Engineer: The target is CutA1, a divalent ion tolerance protein from Kribbella. Where does our antibody Fv sit on it?

Analyst: On a surface formed by helices and nearby loops. The structures and binding changes we discuss are computed predictions, not observations.

Engineer: The target sequence is: MARVKVEICVPDNHVAAILTALESAGAGQIGRYDRVTSFWQTGGTWRPMPGAEPFDGEIGTLMQGTEMRVESECEMSAVPQVLKAVRAAHPYEEPIIRFIPLYQPTDVEP

The starting Fv is: VH: QVQLQQWGAGLLKPSETLSLTCGVYGESLSRYDWSWVRQPPGKRLEWIGEIVQTQFRLYHPSLKSRVTISLDMSKNQFSLNLTSVTAADTAVYFCARVRMGPDAKFDPWGQGTLVTVSS VL: DIQMTQSPSFVSASVGDRVTITCRASQGIYRLLAWYQQKPGKAPKLVIYAASNLQSGVPSRFSGSGSGTEFTLTISSLQPEDFATYYCQHLGAYTSFGQGTKLEIK

The predicted pose of the binder on its target:
Amino acid sequence: MARVKVEICVPDNHVAAILTALESAGAGQIGRYDRVTSFWQTGGTWRPMPGAEPFDGEIGTLMQGTEMRVESECEMSAVPQVLKAVRAAHPYEEPIIRFIPLYQPTDVEP
Amino acid sequence: QVQLQQWGAGLLKPSETLSLTCGVYGESLSRYDWSWVRQPPGKRLEWIGEIVQTQFRLYHPSLKSRVTISLDMSKNQFSLNLTSVTAADTAVYFCARVRMGPDAKFDPWGQGTLVTVSS
Amino acid sequence: DIQMTQSPSFVSASVGDRVTITCRASQGIYRLLAWYQQKPGKAPKLVIYAASNLQSGVPSRFSGSGSGTEFTLTISSLQPEDFATYYCQHLGAYTSFGQGTKLEIK
Repeated sequence: MARVKVEICVPDNHVAAILTALESAGAGQIGRYDRVTSFWQTGGTWRPMPGAEPFDGEIGTLMQGTEMRVESECEMSAVPQVLKAVRAAHPYEEPIIRFIPLYQPTDVEP
Repeated sequence: QVQLQQWGAGLLKPSETLSLTCGVYGESLSRYDWSWVRQPPGKRLEWIGEIVQTQFRLYHPSLKSRVTISLDMSKNQFSLNLTSVTAADTAVYFCARVRMGPDAKFDPWGQGTLVTVSS
Repeated sequence: DIQMTQSPSFVSASVGDRVTITCRASQGIYRLLAWYQQKPGKAPKLVIYAASNLQSGVPSRFSGSGSGTEFTLTISSLQPEDFATYYCQHLGAYTSFGQGTKLEIK
């Protein structure tokens, strides 16, 4: 089964909501372990443009701050469920949610 | 103001295909997610499935083998097909707009279409 | 799948009464809960979203509370137009609805 990494940028105080959403949609199941996630603090910038409804920041102002990067893994077939669940739990209007195909060792044969 | 209007045949024989269409007025289908929900007589609302970010379809597992939800972007409409109907599929069918994010909700809803499958 | 259980199934009440309806989720759903009002022959009408946010155009006598697994809808002073069936809804990967609470005139 093809696997993907999901990456989410989220404010500190919403990490728990994202972890719950990932579990409920079937992400983070690796072998005999479930709820497998990684997260860390990052710095970042963003500038809300006219027409945005920002969770944080002012239209036209370059903002700088910290956010959490949250990562997990799921089956390619679970992407719709994971996307929907994470969007529901995320505080942003336009959250950064990325799915990155994972290269498996068996894909490279001598 | 956004309005949803539904249409389609309301009386079916067993084994036929249920086909309903929802027209969306006042906004583009590309802005939101879109869902079909049904309600058998005297029973709870049952979610059938939805379109997620135009590209994806997510269906209730119990219906997945029989259901297809489709978009027609040129007409700003979306549709429900449910194959091999039985009397258990008799219900009022609703379309609804789905907003995800901090304000997650189903609003507005279509007017409903009663579909009766004869015994 | 997350199952939603409402209590009570019926409420018999008079105009002016305070009514509380409870919805329980089979596992934690954070704040991803909505309440709908449905009158016979009509589509559901959204009342509360995100557990506690009042939908635009809904009277302030309606309020929602709760998080996790236990949620309530409260009508502080019942009006004649409030007699209807009320449903809770979980908005996760797979959406599910409670079985409904019918609010009747005493």

Numbering runs sequentially along each chain, not by an antibody scheme. What comes of phenylalanine in place of VH Val52, in CDR-H2, with asparagine in place of VL Gly92, in CDR-L3?

Analyst: This mutant is predicted to destabilize the complex greatly, so the starting design remains the incumbent, our best so far. Val52 rests against target Leu83, and the Gly92 backbone hydrogen-bonds to target Lys84. Both replacements are larger and may crowd the interface, but there is no reliable pose to confirm that.

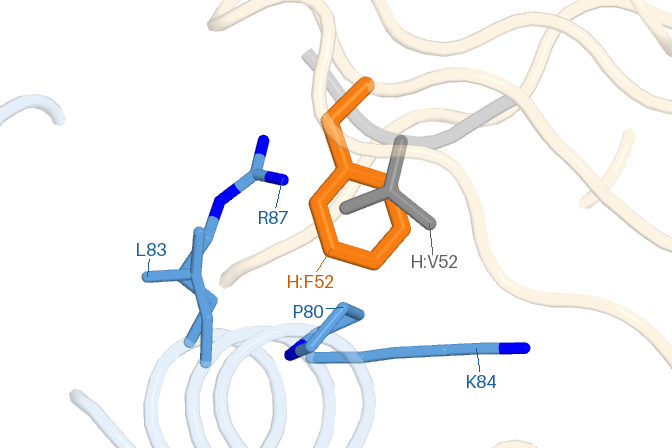
Phenylalanine in place of VH Val52 near target Leu83 and Lys84, with the old side chain gray, the new one orange and target residues blue. Dashes in these pictures mark polar contacts in a single prediction; the discussion ignores those that don't recur across predictions.

Engineer: What about aspartate in place of VL Gly92 and leucine in place of VL Tyr94?

Analyst: That comes out far behind in the prediction. Tyr94 hydrogen-bonds to target Gln81, which leucine's side chain cannot do, and position 92 may lack room for aspartate. The mutant's placement is too uncertain to tell.

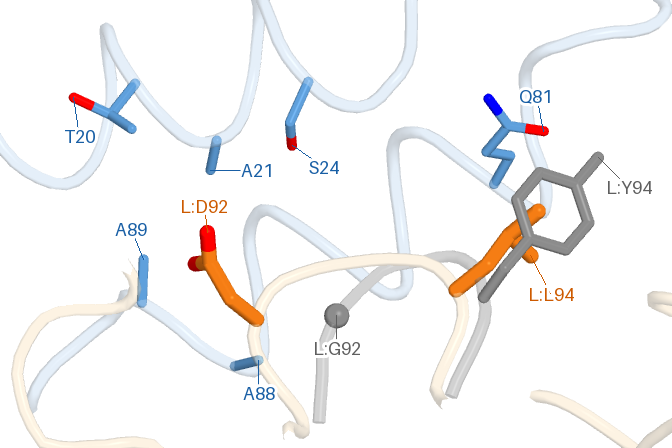
Aspartate in place of VL Gly92 and leucine in place of VL Tyr94, with target Ser24, Gln81 and Ala88.

Engineer: And valine in place of VH Phe56, in CDR-H2, with asparagine in place of VL Tyr30, in CDR-L1?

Analyst: The predicted effect is negative. Phe56 covers target Val79, Pro80 and Leu83, whereas valine misses Val79. Asparagine loses the tyrosine's contact with target Ala17. Both smaller side chains probably bury less nonpolar surface.

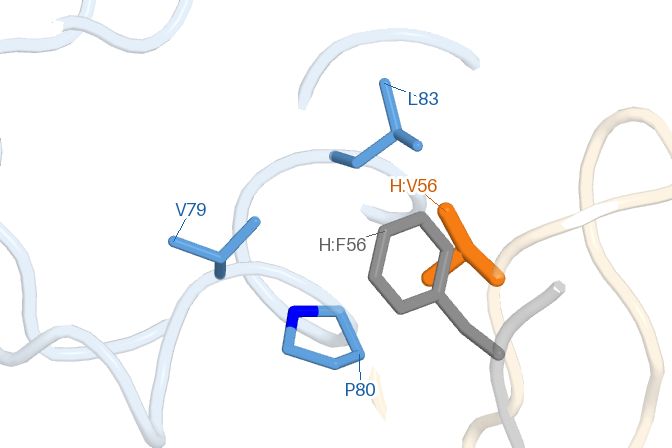
Valine in place of VH Phe56, with target Val79, Pro80 and Leu83.

Engineer: How about glycine in place of VH Pro102, in CDR-H3, and histidine in place of VL Tyr30?

Analyst: The pair is predicted to stabilize the complex and becomes the incumbent. Proline lies against target Pro91, while glycine makes a backbone-to-backbone hydrogen bond with target His90. Histidine keeps target Ala17, adds Ala16 and Thr20, and hydrogen-bonds to that threonine. Either substitution could account for the gain.

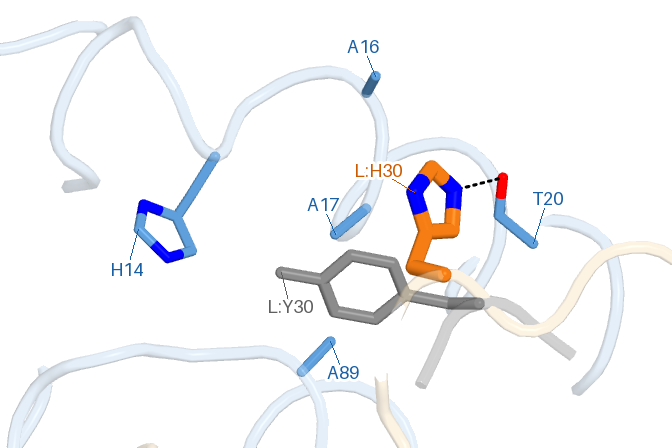
Histidine in place of VL Tyr30, with target Ala16, Ala17 and Thr20.

Engineer: What does aspartate in place of VL Thr95, in CDR-L3, do?

Analyst: It comes out ahead in the prediction and is kept. A hydrogen bond to target Lys84 becomes a salt bridge, suggesting that this lysine prefers a charged partner. Elsewhere, VH Arg31 gains a salt bridge with target Glu93, and VH Ala104 meets target Ala88.

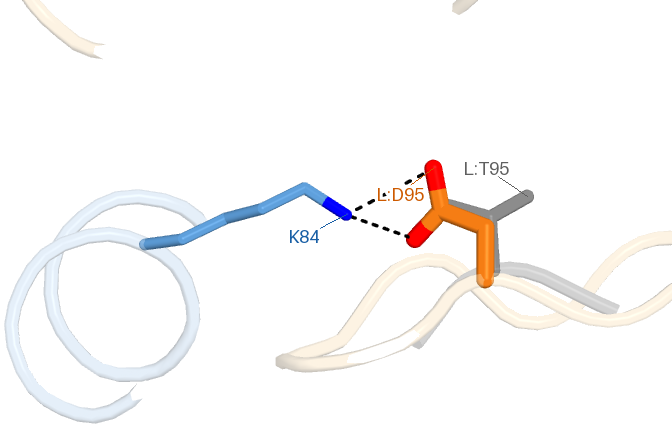
Aspartate in place of VL Thr95, with target Lys84.

Engineer: And tryptophan in place of VH Asp33, in CDR-H1, with valine in place of VL Leu32, in CDR-L1?

Analyst: They are predicted to destabilize the complex. Tryptophan touches target Leu83, Lys84 and Arg87 but gives up aspartate's salt bridge to Arg87, and CDR-H2 loses some contacts. Valine retains leucine's contacts with target Ala88 and Ala89, so tryptophan is the likelier cause.

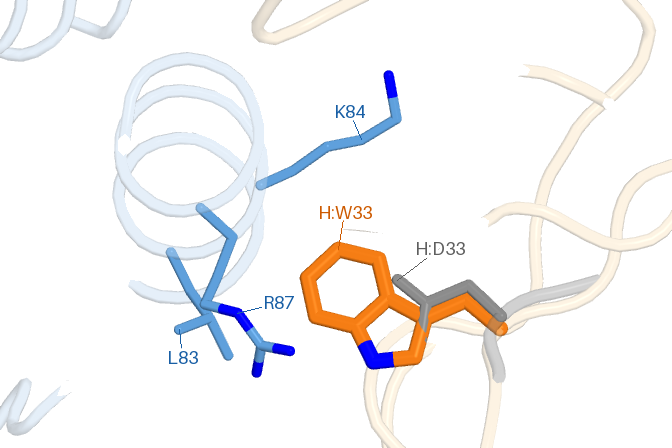
Tryptophan in place of VH Asp33, with target Leu83, Lys84 and Arg87.

Engineer: What about valine in place of VH Leu58, in CDR-H2, and alanine in place of VH Val98, in CDR-H3?

Analyst: The predicted effect is positive, and both join the incumbent. Val58 keeps leucine's contacts with target Gln81 and Lys84 and adds Pro80. Position 98 has no lasting target contact either way. VH Trp47 now meets target Lys84, which loses its salt bridge to VH Glu50, and VH Arg99 settles against target Arg87 despite their like charges. The smaller side chains may let the interface repack, though their contributions cannot be separated.

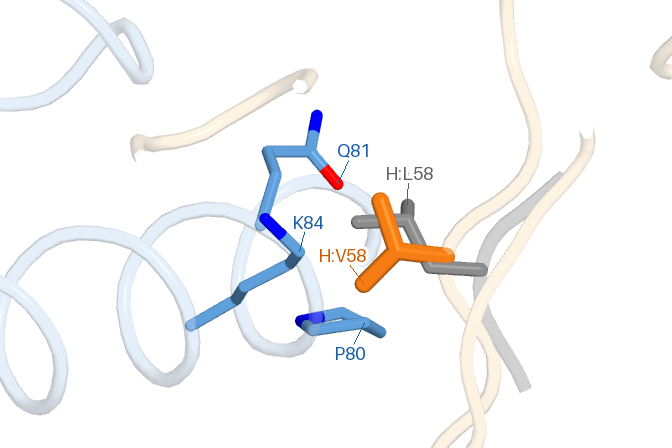
Valine in place of VH Leu58, with target Pro80, Gln81 and Lys84.

Engineer: How does phenylalanine in place of VL Tyr94 fare?

Analyst: About level in the prediction, so tyrosine stays. Both rings lean on target Gln81, and the hydroxyl appears dispensable in this incumbent.

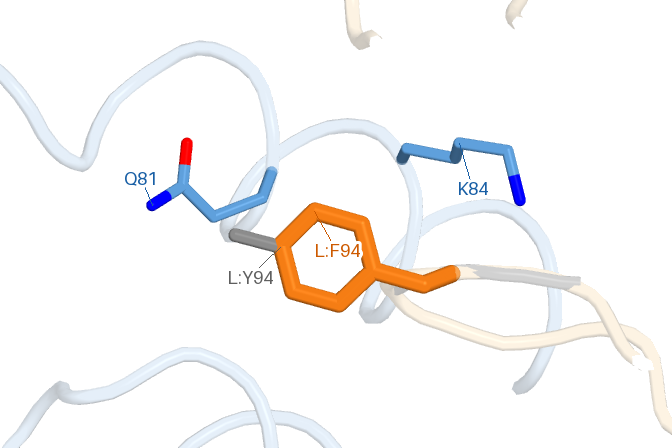
Phenylalanine in place of VL Tyr94, with target Gln81 and Lys84.

Engineer: And within CDR-L3, isoleucine in place of VL Leu91 with glutamine in place of VL Asp95?

Analyst: The predicted effect is strongly negative. Either residue at 91 only grazes target Ala88. Glutamine, however, reduces the salt bridge with target Lys84 to a faint contact. The missing charge is the likely cost, even though VH Glu50 regains its bridge to that lysine.

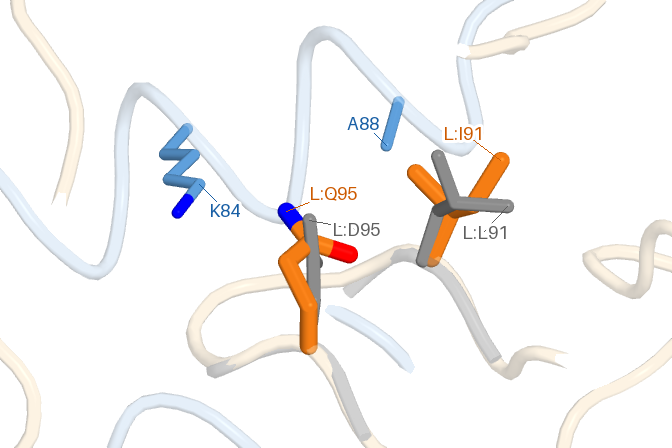
Glutamine in place of VL Asp95 and isoleucine in place of VL Leu91, with target Lys84 and Ala88.

Engineer: What happens with glycine in place of VH Asp33 and leucine in place of VH Phe56?

Analyst: The mutant falls far behind in the prediction and has no dependable pose. Glycine cannot form the salt bridge to target Arg87, and leucine may cover target Pro80 and Leu83 less well than the ring.

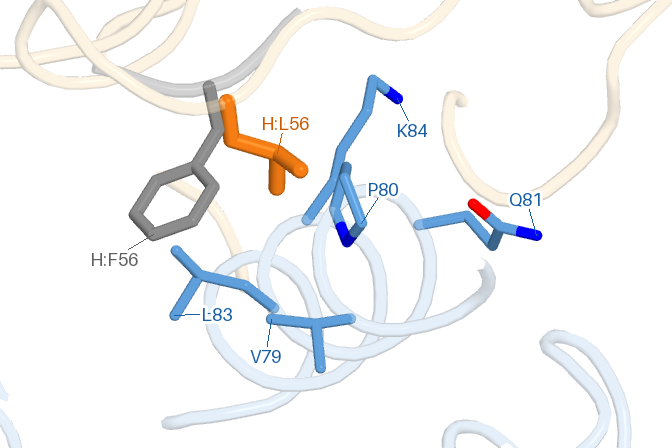
Leucine in place of VH Phe56, overlaid on the incumbent's pose, with target Pro80 and Leu83.

Engineer: What about tyrosine in place of VH Phe106, in CDR-H3, with phenylalanine in place of VL Tyr94?

Analyst: The predicted effect is roughly neutral, and neither is kept. Neither ring at 106 consistently reaches the target, and position 94 still rests on target Gln81.

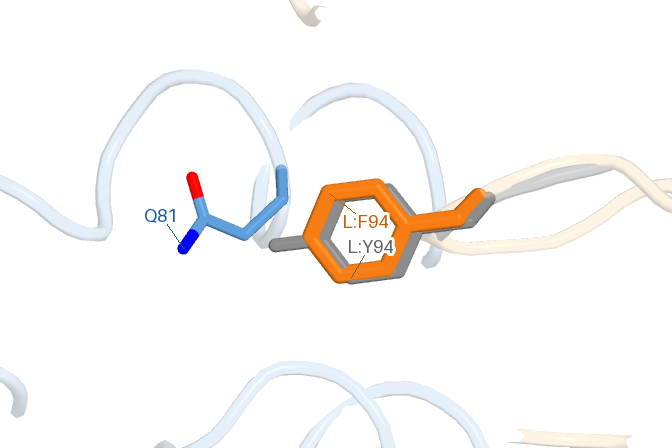
Phenylalanine in place of VL Tyr94, with target Gln81.

Engineer: And isoleucine in place of VH Val52 with glutamate in place of VL Asp95?

Analyst: Predicted stability hardly changes, so the incumbent stands. Isoleucine keeps valine's contacts with target Leu83 and Lys84 and adds Arg87, while glutamate preserves the Lys84 salt bridge. A little extra length seems tolerable when the chemistry is conserved.

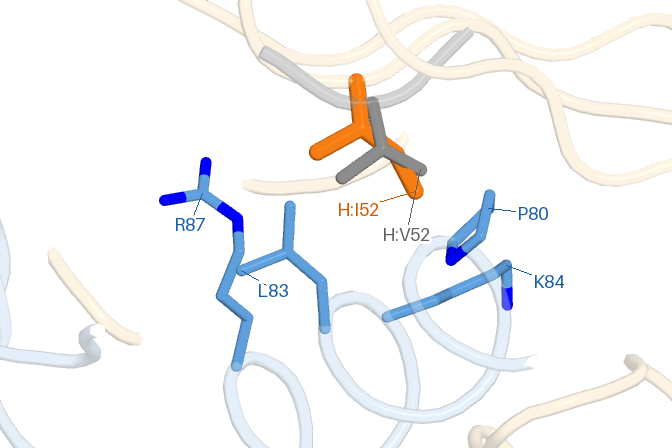
Isoleucine in place of VH Val52, with target Leu83, Lys84 and Arg87.

Engineer: How about tyrosine in place of VH Asp33 and asparagine in place of VL Asp95?

Analyst: Together they are predicted to destabilize the complex severely. No trustworthy pose emerges, but neutral side chains cannot maintain the salt bridges to target Arg87 and Lys84, which plausibly explains the drop.

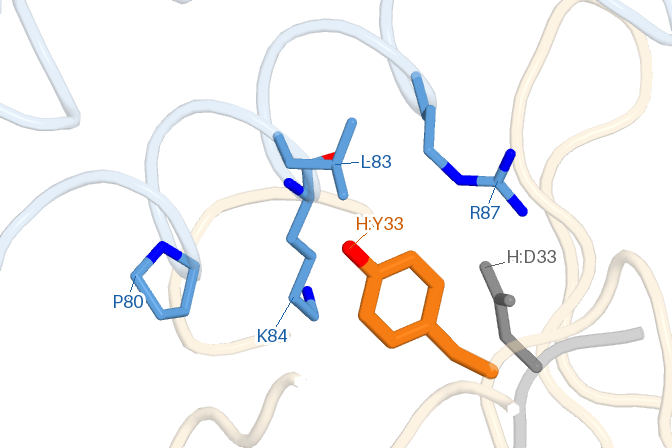
Tyrosine in place of VH Asp33, overlaid on the incumbent's pose, with target Lys84 and Arg87.

Engineer: What comes of methionine in place of VH Gly102 and glutamine in place of VL His30?

Analyst: The prediction puts it far behind. Glycine skims the target loop from His90 to Glu93, whereas methionine presses on Pro91, and VH Arg99 loses its hydrogen bond to the target Tyr92 backbone. Glutamine keeps target Ala17 and the Thr20 hydrogen bond but loses Ala16. A shifted CDR-H3 may be responsible, though glutamine could contribute.

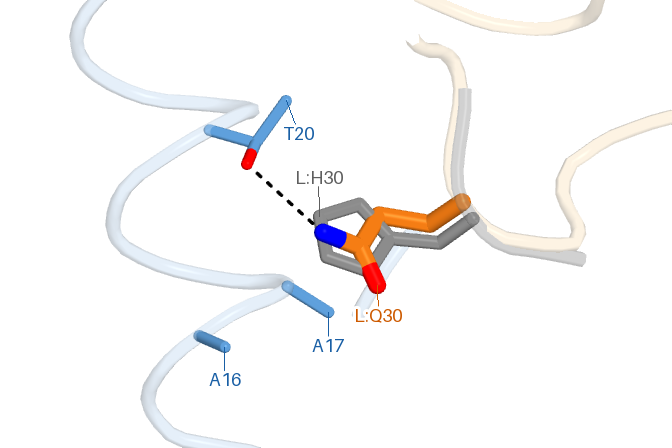
Glutamine in place of VL His30, with target Ala16, Ala17 and Thr20.

Engineer: And arginine in place of VH Gln53, in CDR-H2, with leucine in place of VH Gly102?

Analyst: A large negative effect is predicted. Arginine touches target Arg87 as glutamine does, but brings like charges together. Leucine reaches target Phe55 and Pro91, and VH Arg99 again loses its bond to target Tyr92. That recurrence suggests bulk at 102 displaces CDR-H3, perhaps compounded here by repulsion.

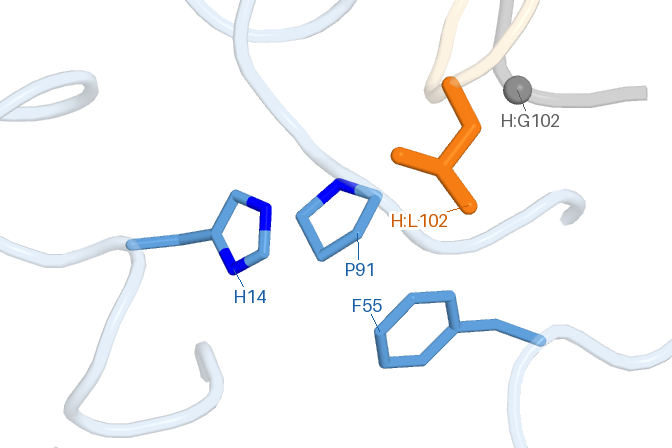
Leucine in place of VH Gly102, with the incumbent overlaid on the mutant's pose near target Phe55 and Pro91.

Engineer: What about histidine in place of VL Gly92 and asparagine in place of VL Tyr94?

Analyst: This is predicted to destabilize the complex sharply. Histidine reaches target Thr20 but loses glycine's backbone hydrogen bond to target Lys84, and asparagine lacks the ring's contact with target Gln81. Either loss could matter.

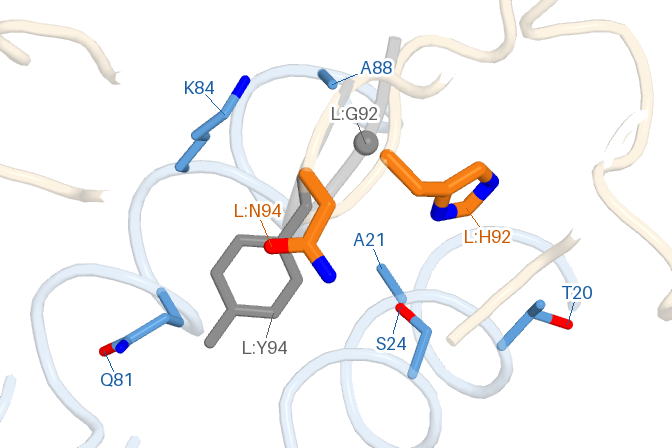
Histidine in place of VL Gly92 and asparagine in place of VL Tyr94, with target Thr20, Gln81 and Lys84.

Engineer: How does arginine in place of VH Asp103, in CDR-H3, fare?

Analyst: It comes out about even in the prediction and is not kept. Aspartate has no persistent target contact, while arginine forms salt bridges with target Glu53 and Glu93. VH Arg99 also pairs with Glu53 but leaves target Arg87 and Tyr92, so gains and losses may cancel.

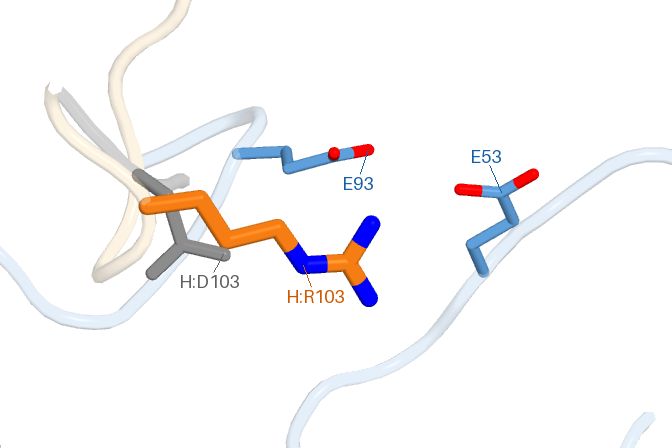
Arginine in place of VH Asp103, with target Glu53 and Glu93.

Engineer: Which design is best overall?

Analyst: The incumbent, which comes out far ahead of the start in the prediction. VH carries valine in place of Leu58, alanine in place of Val98 and glycine in place of Pro102. VL carries histidine in place of Tyr30 and aspartate in place of Thr95.

Its sequence is: VH: QVQLQQWGAGLLKPSETLSLTCGVYGESLSRYDWSWVRQPPGKRLEWIGEIVQTQFRVYHPSLKSRVTISLDMSKNQFSLNLTSVTAADTAVYFCARARMGGDAKFDPWGQGTLVTVSS VL: DIQMTQSPSFVSASVGDRVTITCRASQGIHRLLAWYQQKPGKAPKLVIYAASNLQSGVPSRFSGSGSGTEFTLTISSLQPEDFATYYCQHLGAYDSFGQGTKLEIK

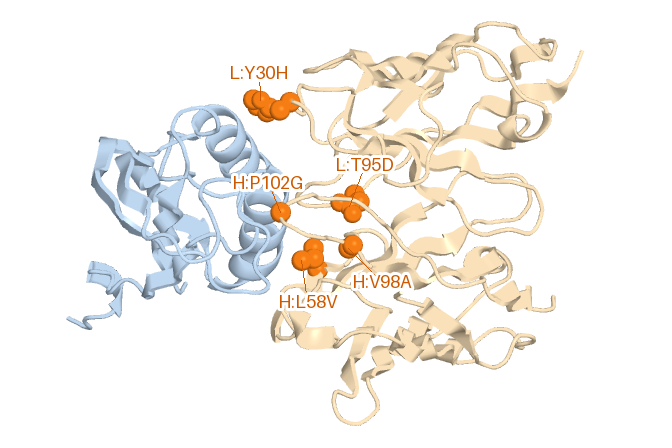
The whole final complex, with the target pale blue, the binder pale orange and side chains that differ from the start as orange spheres.

Engineer: What does this target want from a binder?

Analyst: The predictions favor acidic partners for target Lys84 and Arg87: aspartate or perhaps glutamate at VL 95, and aspartate at VH 33. Only the gain from VL Asp95 is isolated by a single substitution. Around those charges, they favor nonpolar side chains at VH 52, 56 and 58 over target Pro80, Leu83 and Lys84, an aromatic ring at VL 94 against target Gln81, and histidine at VL 30 by target Ala16, Ala17 and Thr20.

They also favor glycine at VL 92 and VH 102, where the loops run close to the target, although that evidence comes from paired substitutions. They argue against adding bulk there or removing either acid, and extra contacts elsewhere need not help when they displace existing ones.